# Fitting a helical minibinder to ribosomal protein uS9

How can a small helical protein hold on to a surface crowded with arginines? This site on bacterial small ribosomal subunit protein uS9 mixes positive charges with acidic and nonpolar patches, spread over strands, helices and loops. All structures and binding outcomes here are computed from modelled interfaces, not measured.

Target sequence: MAQVQYYGTGRRKSSVARVRLVPGEGRIVVNNREISEHIPSAALIEDIKQPLTLTETAGTYDVLVNVHGGGLSGQAGAIRHGIARALLEADPEYRTTLKRAGLLTRDARMKERKKYGLKGARRAPQFSKR

Starting binder: SEYEYYLEINENVADMFIALEIGNVSEFRYHARKVKELIEDKEDIEEAEEFVKNGEFSQAKNKILLLIDYLEEMVDEALEKMLEERRNQ

Predicted starting complex, target first:
């Protein structure tokens, strides 16, 4: 039976994570390995789980992650961000809780610089056609 | 919806990045094609493809990261509008 899946993409520095939430028991698999095998840092693992803890969904979903780029700290941030965005797919009402905790925000300083340096942002109408 | 539209584009753009990180040019091209099917102005995607064709993978990845930043902003704005419309109905 096809399971409902919620997708989220996260980014931190040069790390990009694709996150899927599926109904489950709270397993977190990163690049086909248990999270502790990929990220052997209890502190980073707790950071990654923060969106699930704050929304009280840690036992509701299994988390499947494909993450690349950057170092372990950047990847942990990308995964955390991706989990938060995937939770928004599951229930947009989580947005207030996740936003207050800063889990939906990337580095705001880079946003200002990227807009200035990326002339292609003036092509915003390119994405308005649906 | 606008939220779902930008989300689909961003997911494919993230997969373009990941494909380059693992060295899978075929997968990069697949996801680039998917993005081009969804958008009208293909210039940013075609520039990334040209970097990859020329072996300039670092420049392609940097371009893609900037696109992800833009798309994540658009996704967040679209979600906020959708939620505000629900609350005002």
């Amino acid at each position: 039976m096809a399971q409902v899946q919620y997708y989220g993409t996260g980014r931190r520095k040069s790390s990009v994570a694709r996150v899927r939430l599926v109904p489950g028991e709270g397993r977190i698999v990163v690049n086909n390995r248990e999270i502790s095998e990929h990220i052997p840092s209890a502190a980073l693992i707790e950071d990654i789980k923060q969106p699930l803890t704050l929304t009280e969904t840690a036992g509701t979903y299994d988390v499947l992650v494909n993450v690349h780029g950057g170092g372990l700290s950047g990847q942990a941030g990308a995964i955390r961000h991706g989990i938060a965005r995937a939770l928004l797919e599951a229930d947009p009402e989580y947005r207030t809780t996740l936003k207050r905790a800063g889990l939906l925000t990337r580095d705001a300083r880079m946003k200002e610089r990227k807009k200035y340096g990326l002339k292609g942002a003036r092509r915003a109408p390119q994405f308005s056609k649906r | 919806s606008e939220y779902e539209y930008y989300l689909e584009i961003n997911e494919n753009v993230a997969d373009m990045f990941i494909a380059l990180e693992i060295g899978n040019v075929s997968e990069f091209r697949y996801h680039a094609r998917k993005v081009k099917e969804l958008i009208e102005d293909k210039e940013d995607i075609e520039e990334a493809e040209e970097f990859v064709k020329n072996g300039e993978f670092s420049q392609a990845k940097n371009k893609i990261l900037l696109l992800i930043d833009y798309l994540e902003e658009m996704v967040d704005e679209a979600l906020e509008k959708m939620l505000e419309e629900r609350r005002n109905q």

The binder meets the target through helices 1 and 4. Each design is compared with the baseline, the best design so far, initially the starting binder.

## 1. L65W/D69R

What is the expected affinity change for L65W/D69R?

Prediction: A large decrease. In helix 4, L65 rests against target R11 and S14, while D69 forms salt bridges with target R11 and R106. The variant has no reliable placement. Added bulk and charge repulsion are both plausible causes.

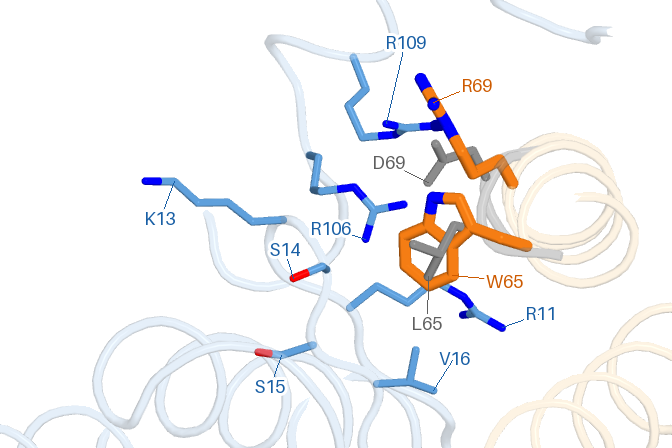
L65W/D69R near target R11, S14 and R106, with old side chains gray, new ones orange and target residues blue. Only one of the repeated predictions is pictured each time, with dashes for its possible hydrogen bonds; the text goes by what most predictions agree on, which may be fewer bonds.

## 2. F17H

Up, down or flat: how does F17H affect binding?

Prediction: Down, sharply. F17 in helix 1 lies against target V16 and G69, and with histidine no convincing complex forms. This patch probably needs a larger, less polar ring.

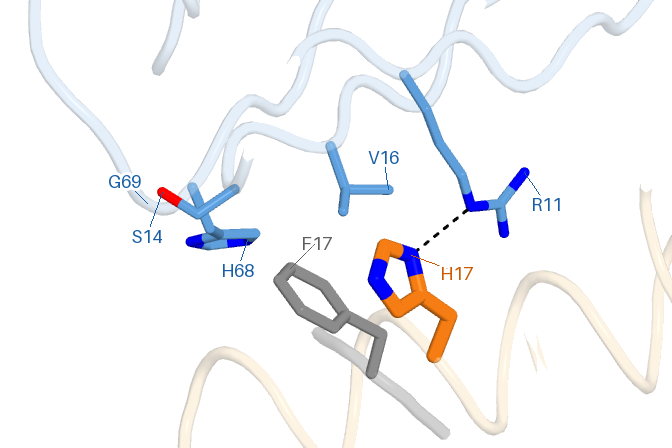
F17H beside target V16 and G69.

## 3. I9V

Is binding tighter, looser or the same with I9V?

Prediction: About the same. I9 in helix 1 has no consistent partner, whereas valine touches target F127. Binder Y5 gains contact with target S128, but binder E11 and I18 lose target R18. These changes may cancel, and the baseline stays.

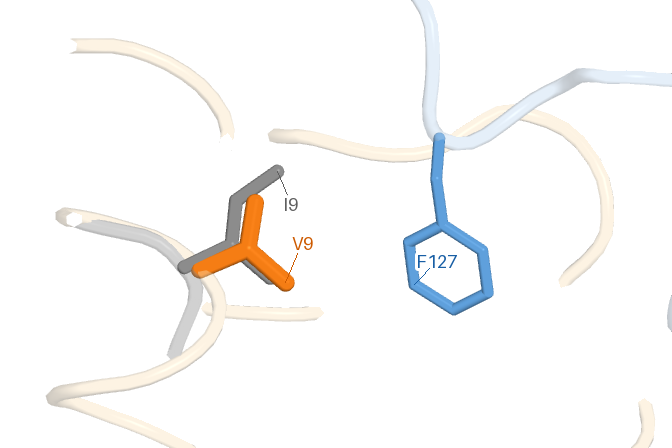
I9V beside target F127.

## 4. D15W/E21N

Is D15W/E21N better, worse or a tie?

Prediction: Much worse. In helix 1, D15 forms a salt bridge with target R18, and E21 leans on target H68. Without these acids, the binder's placement becomes uncertain. The lost charge pair is a likely cause, though neither edit is tested alone.

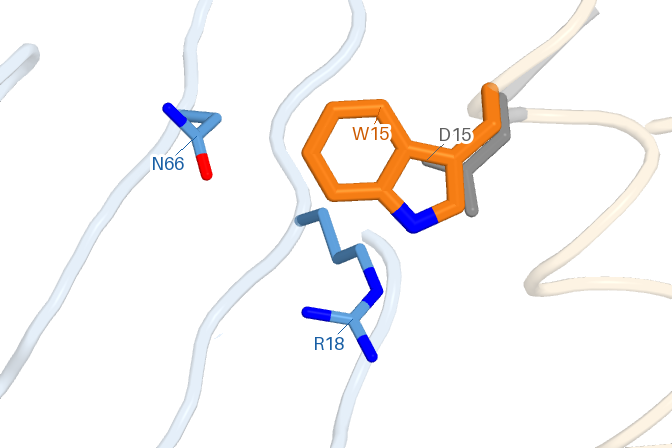
D15W near target R18 and N66.

## 5. F17I/L79T

Which way does affinity move with F17I/L79T?

Prediction: Steeply downward. Isoleucine removes the ring beside target V16, while threonine shortens the helix 4 side chain that meets target L88 and R95. No dependable arrangement emerges, and either loss of nonpolar surface could be responsible.

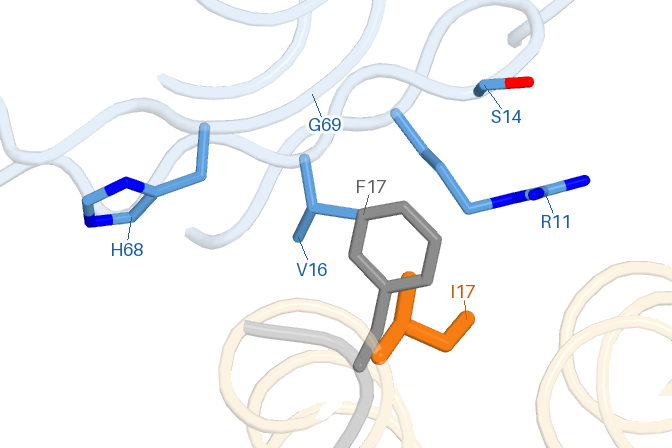
F17I beside target V16 and G69.

## 6. D69E/Y70L

If you try D69E/Y70L, what do you anticipate for binding?

Prediction: A large decline. Glutamate keeps the charge that pairs D69 with target R11 and R106, and neighbouring binder Y70 has no steady contact to lose. Yet the variant cannot be placed with confidence. The acid's length or the ring may matter, but the contacts leave this unresolved.

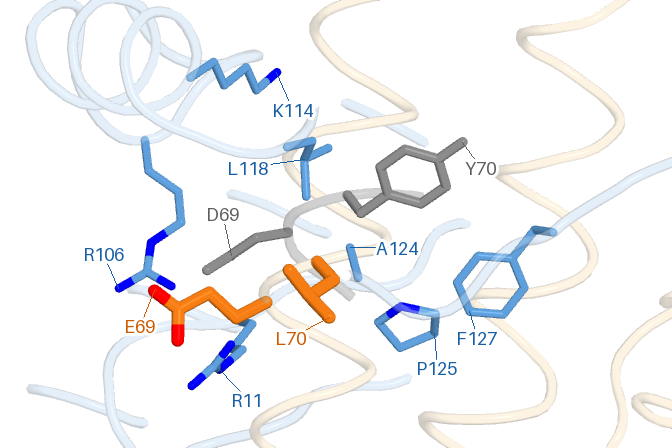
D69E/Y70L with target R11, R106, P125 and F127.

## 7. E21K

What affinity change do you expect from E21K?

Prediction: A large decrease. Binder E21 touches target H68, whereas the lysine variant has no clear binding position. No salt bridge is at stake, so the cause may be a broader mismatch between lysine and this positively charged target.

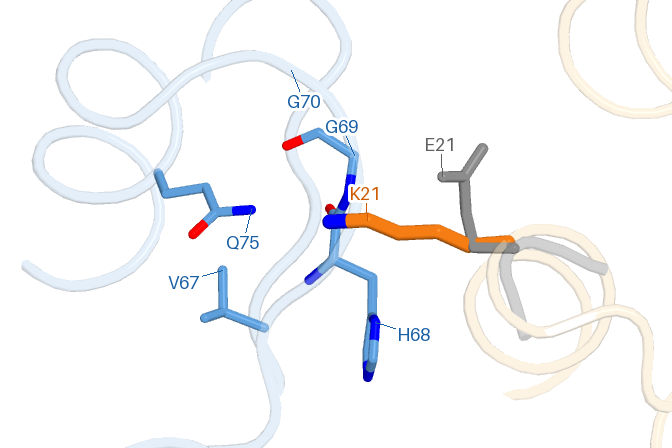
E21K laid onto the earlier design's pose, near target H68 and G69.

## 8. E11H

Does E11H send binding up, send it down or leave it flat?

Prediction: Flat. This helix 1 position trades target R18 for Y7. The binder shifts, gaining hydrogen bonds to target S128 but losing the salt bridge from its D76 to target R95. The exchange seems even, and the edit is not kept.

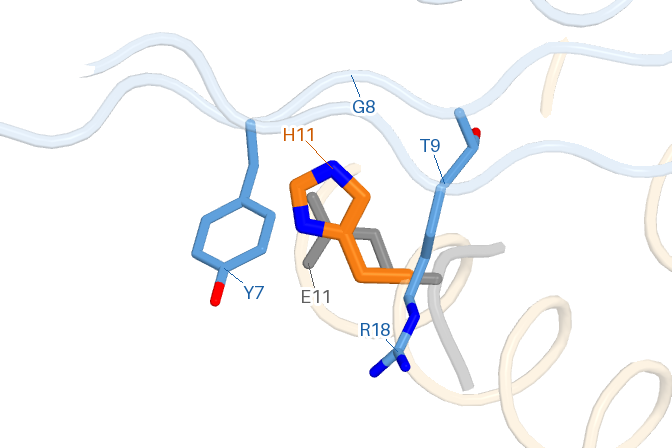
E11H near target Y7 and R18.

## 9. I18T

What is your verdict on I18T: tighter, looser or the same?

Prediction: Far looser. From helix 1, I18 spans target strand residues V16, R18, N66 and H68. With threonine, no trustworthy fit is found, perhaps because a small polar side chain covers this surface poorly.

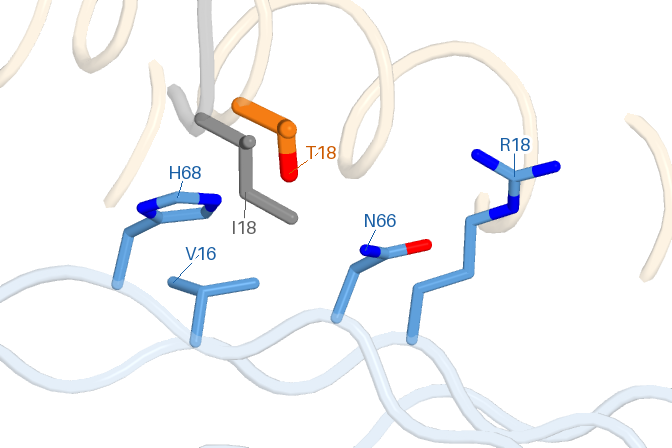
I18T with target V16, R18, N66 and H68.

## 10. E4K/E43S

How would you tag E4K/E43S: better, worse or tie?

Prediction: Better. Neither glutamate consistently touches the target, but K4 in helix 1 forms a salt bridge with target E89. S43 in helix 3 remains without a partner. The binder also shifts, bringing its Y70 against target P125. The new charge pair is a plausible explanation, though its effect is not isolated. Both edits enter the baseline.

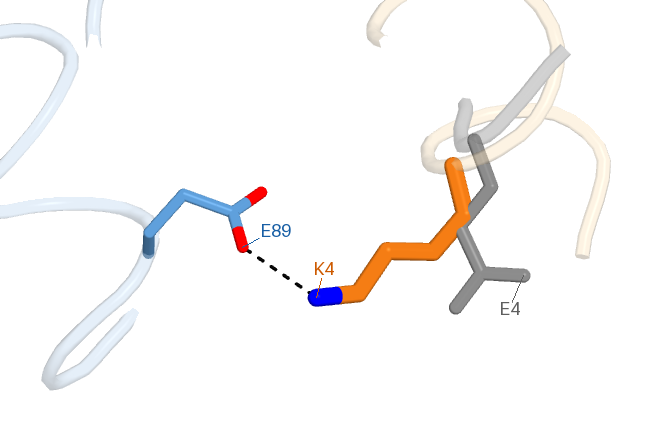
E4K beside target E89.

## 11. E11L

In which direction does E11L move affinity?

Prediction: Upward. Where glutamate touches only target R18, leucine reaches Y7, T9 and R18. Binder N10 and E72 also gain hydrogen bonds to target T9, although binder A14 loses contacts. Leucine probably covers this strand surface better than the more polar glutamate or histidine. E11L joins the baseline.

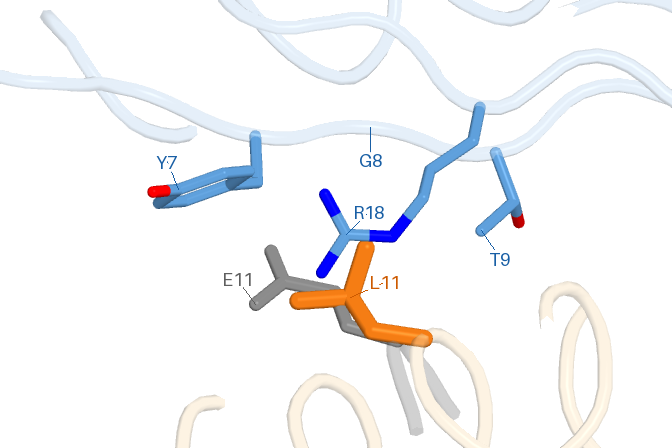
E11L with target Y7, T9 and R18.

## 12. L65Q

What would you anticipate for binding with L65Q?

Prediction: A severe decline. Binder L65 nestles against target R11 and S14, and its backbone hydrogen-bonds to R11. Glutamine could keep that bond, yet gives no credible complex. Together with design 1, this suggests that leucine's nonpolar shape matters.

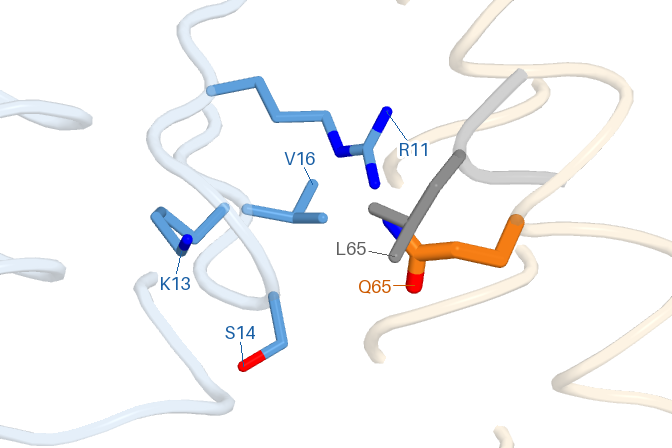
L65Q near target R11 and S14.

## 13. I18H/E73Y

What change in affinity is expected for I18H/E73Y?

Prediction: A decrease. H18 keeps contact with target N66 and H68 and adds a hydrogen bond to the backbone of V16. In helix 4, Y73 reaches target K114 and L118, where glutamate has no regular partner. However, the binder shifts, and its D15, I22 and D69 lose packing against target R18, H68 and R11, respectively. Those losses may outweigh the gains, but neither edit can be singled out.

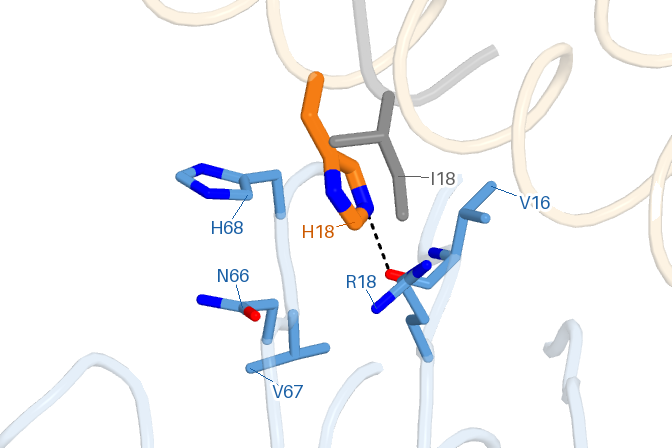
I18H with target V16, N66 and H68.

## 14. Y3M

Up, down or flat: where does binding go with Y3M?

Prediction: Up. Y3 in helix 1 touches target E89, while methionine makes no lasting contact. Elsewhere, binder D76 and L79 engage target R95, binder Y70 meets target P125, and salt bridges to target R85 disappear. The benefit may be indirect, as the local contacts do not explain it. Y3M is carried forward.

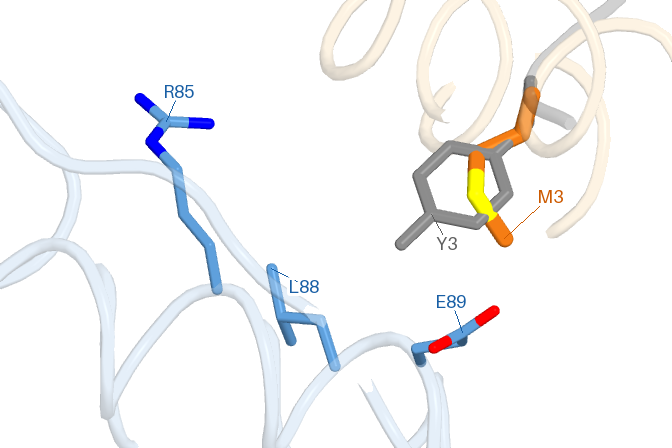
Y3M near target R85, L88 and E89.

## 15. Y6D/E47D

Does Y6D/E47D make binding tighter, looser or the same?

Prediction: Much looser. Y6 in helix 1 only grazes target F127, and E47 in helix 3 has no stable target partner, yet the variant lacks a well-defined placement. The contacts explain little, though aspartate's poor helix-forming tendency might contribute.

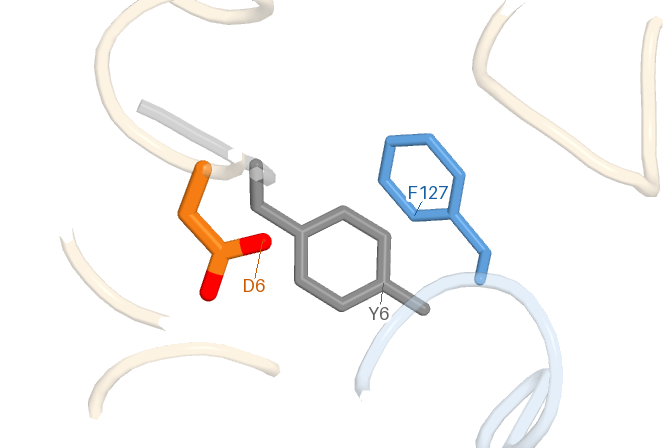
Y6D beside target F127.

## 16. E80D

Which label fits E80D: better, worse or tie?

Prediction: Tie. The shorter acid in helix 4 stops packing against target R95 but keeps their salt bridge, while binder E72 and D76 regain bridges to target R85. Keeping the charge appears sufficient. The baseline retains E80.

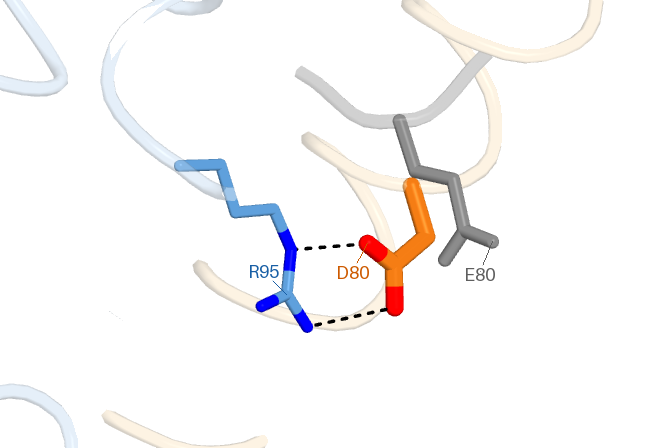
E80D beside target R95.

## 17. R86Y

Which way does R86Y take affinity?

Prediction: Far downward. Near the end of helix 4, R86 forms a salt bridge with target E93. Tyrosine finds no steady partner, and binder M82 and L83 lose contact with target P92 and R95, respectively. The charge pair probably secures this end of the helix.

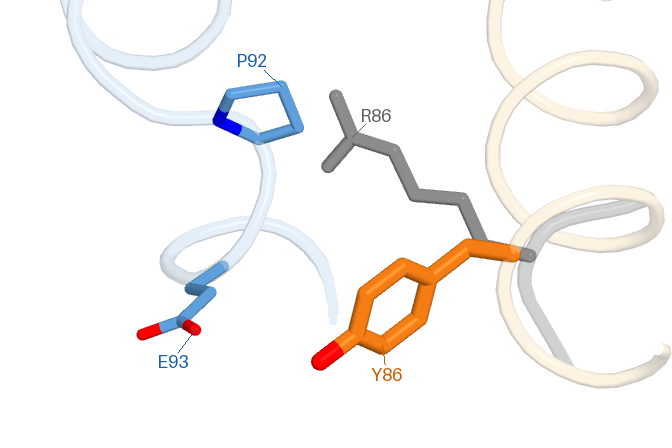
R86Y near target P92 and E93.

## The resulting binder

Design 14 is the overall best. It carries Y3M/E4K/E11L/E43S, has a confidently modelled interface and is predicted to bind far better than the start.

Final sequence: SEMKYYLEINLNVADMFIALEIGNVSEFRYHARKVKELIEDKSDIEEAEEFVKNGEFSQAKNKILLLIDYLEEMVDEALEKMLEERRNQ

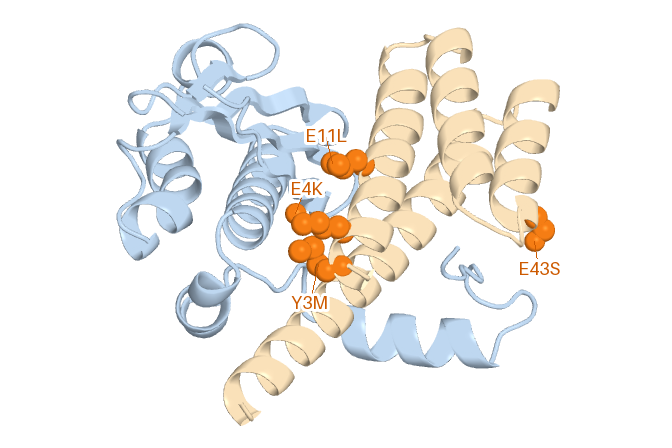
The final complex, with the target pale blue, the binder pale orange and side chains that differ from the start as orange spheres.

## What this target wants

Against the target's strands and the adjoining loop, the predictions favor nonpolar binder side chains: leucine at 11 and 65, phenylalanine at 17 and isoleucine at 18. Polar replacements at 17, 18 and 65 are best avoided.

Around this patch, the predictions favor locally matched charges. Binder D15 pairs with target R18, D69 with target R11 and R106, and D76 and E80 with target R95. Either acid serves at binder position 80, but that freedom cannot be assumed at 69. Positive binder residues suit positions 4 and 86, opposite target E89 and E93, whereas lysine at 21 and tyrosine at 86 are disfavored.

Finally, the predictions prefer methionine to tyrosine at binder position 3. They also suggest caution with binder Y6 and Y70, although the evidence for both comes only from paired edits.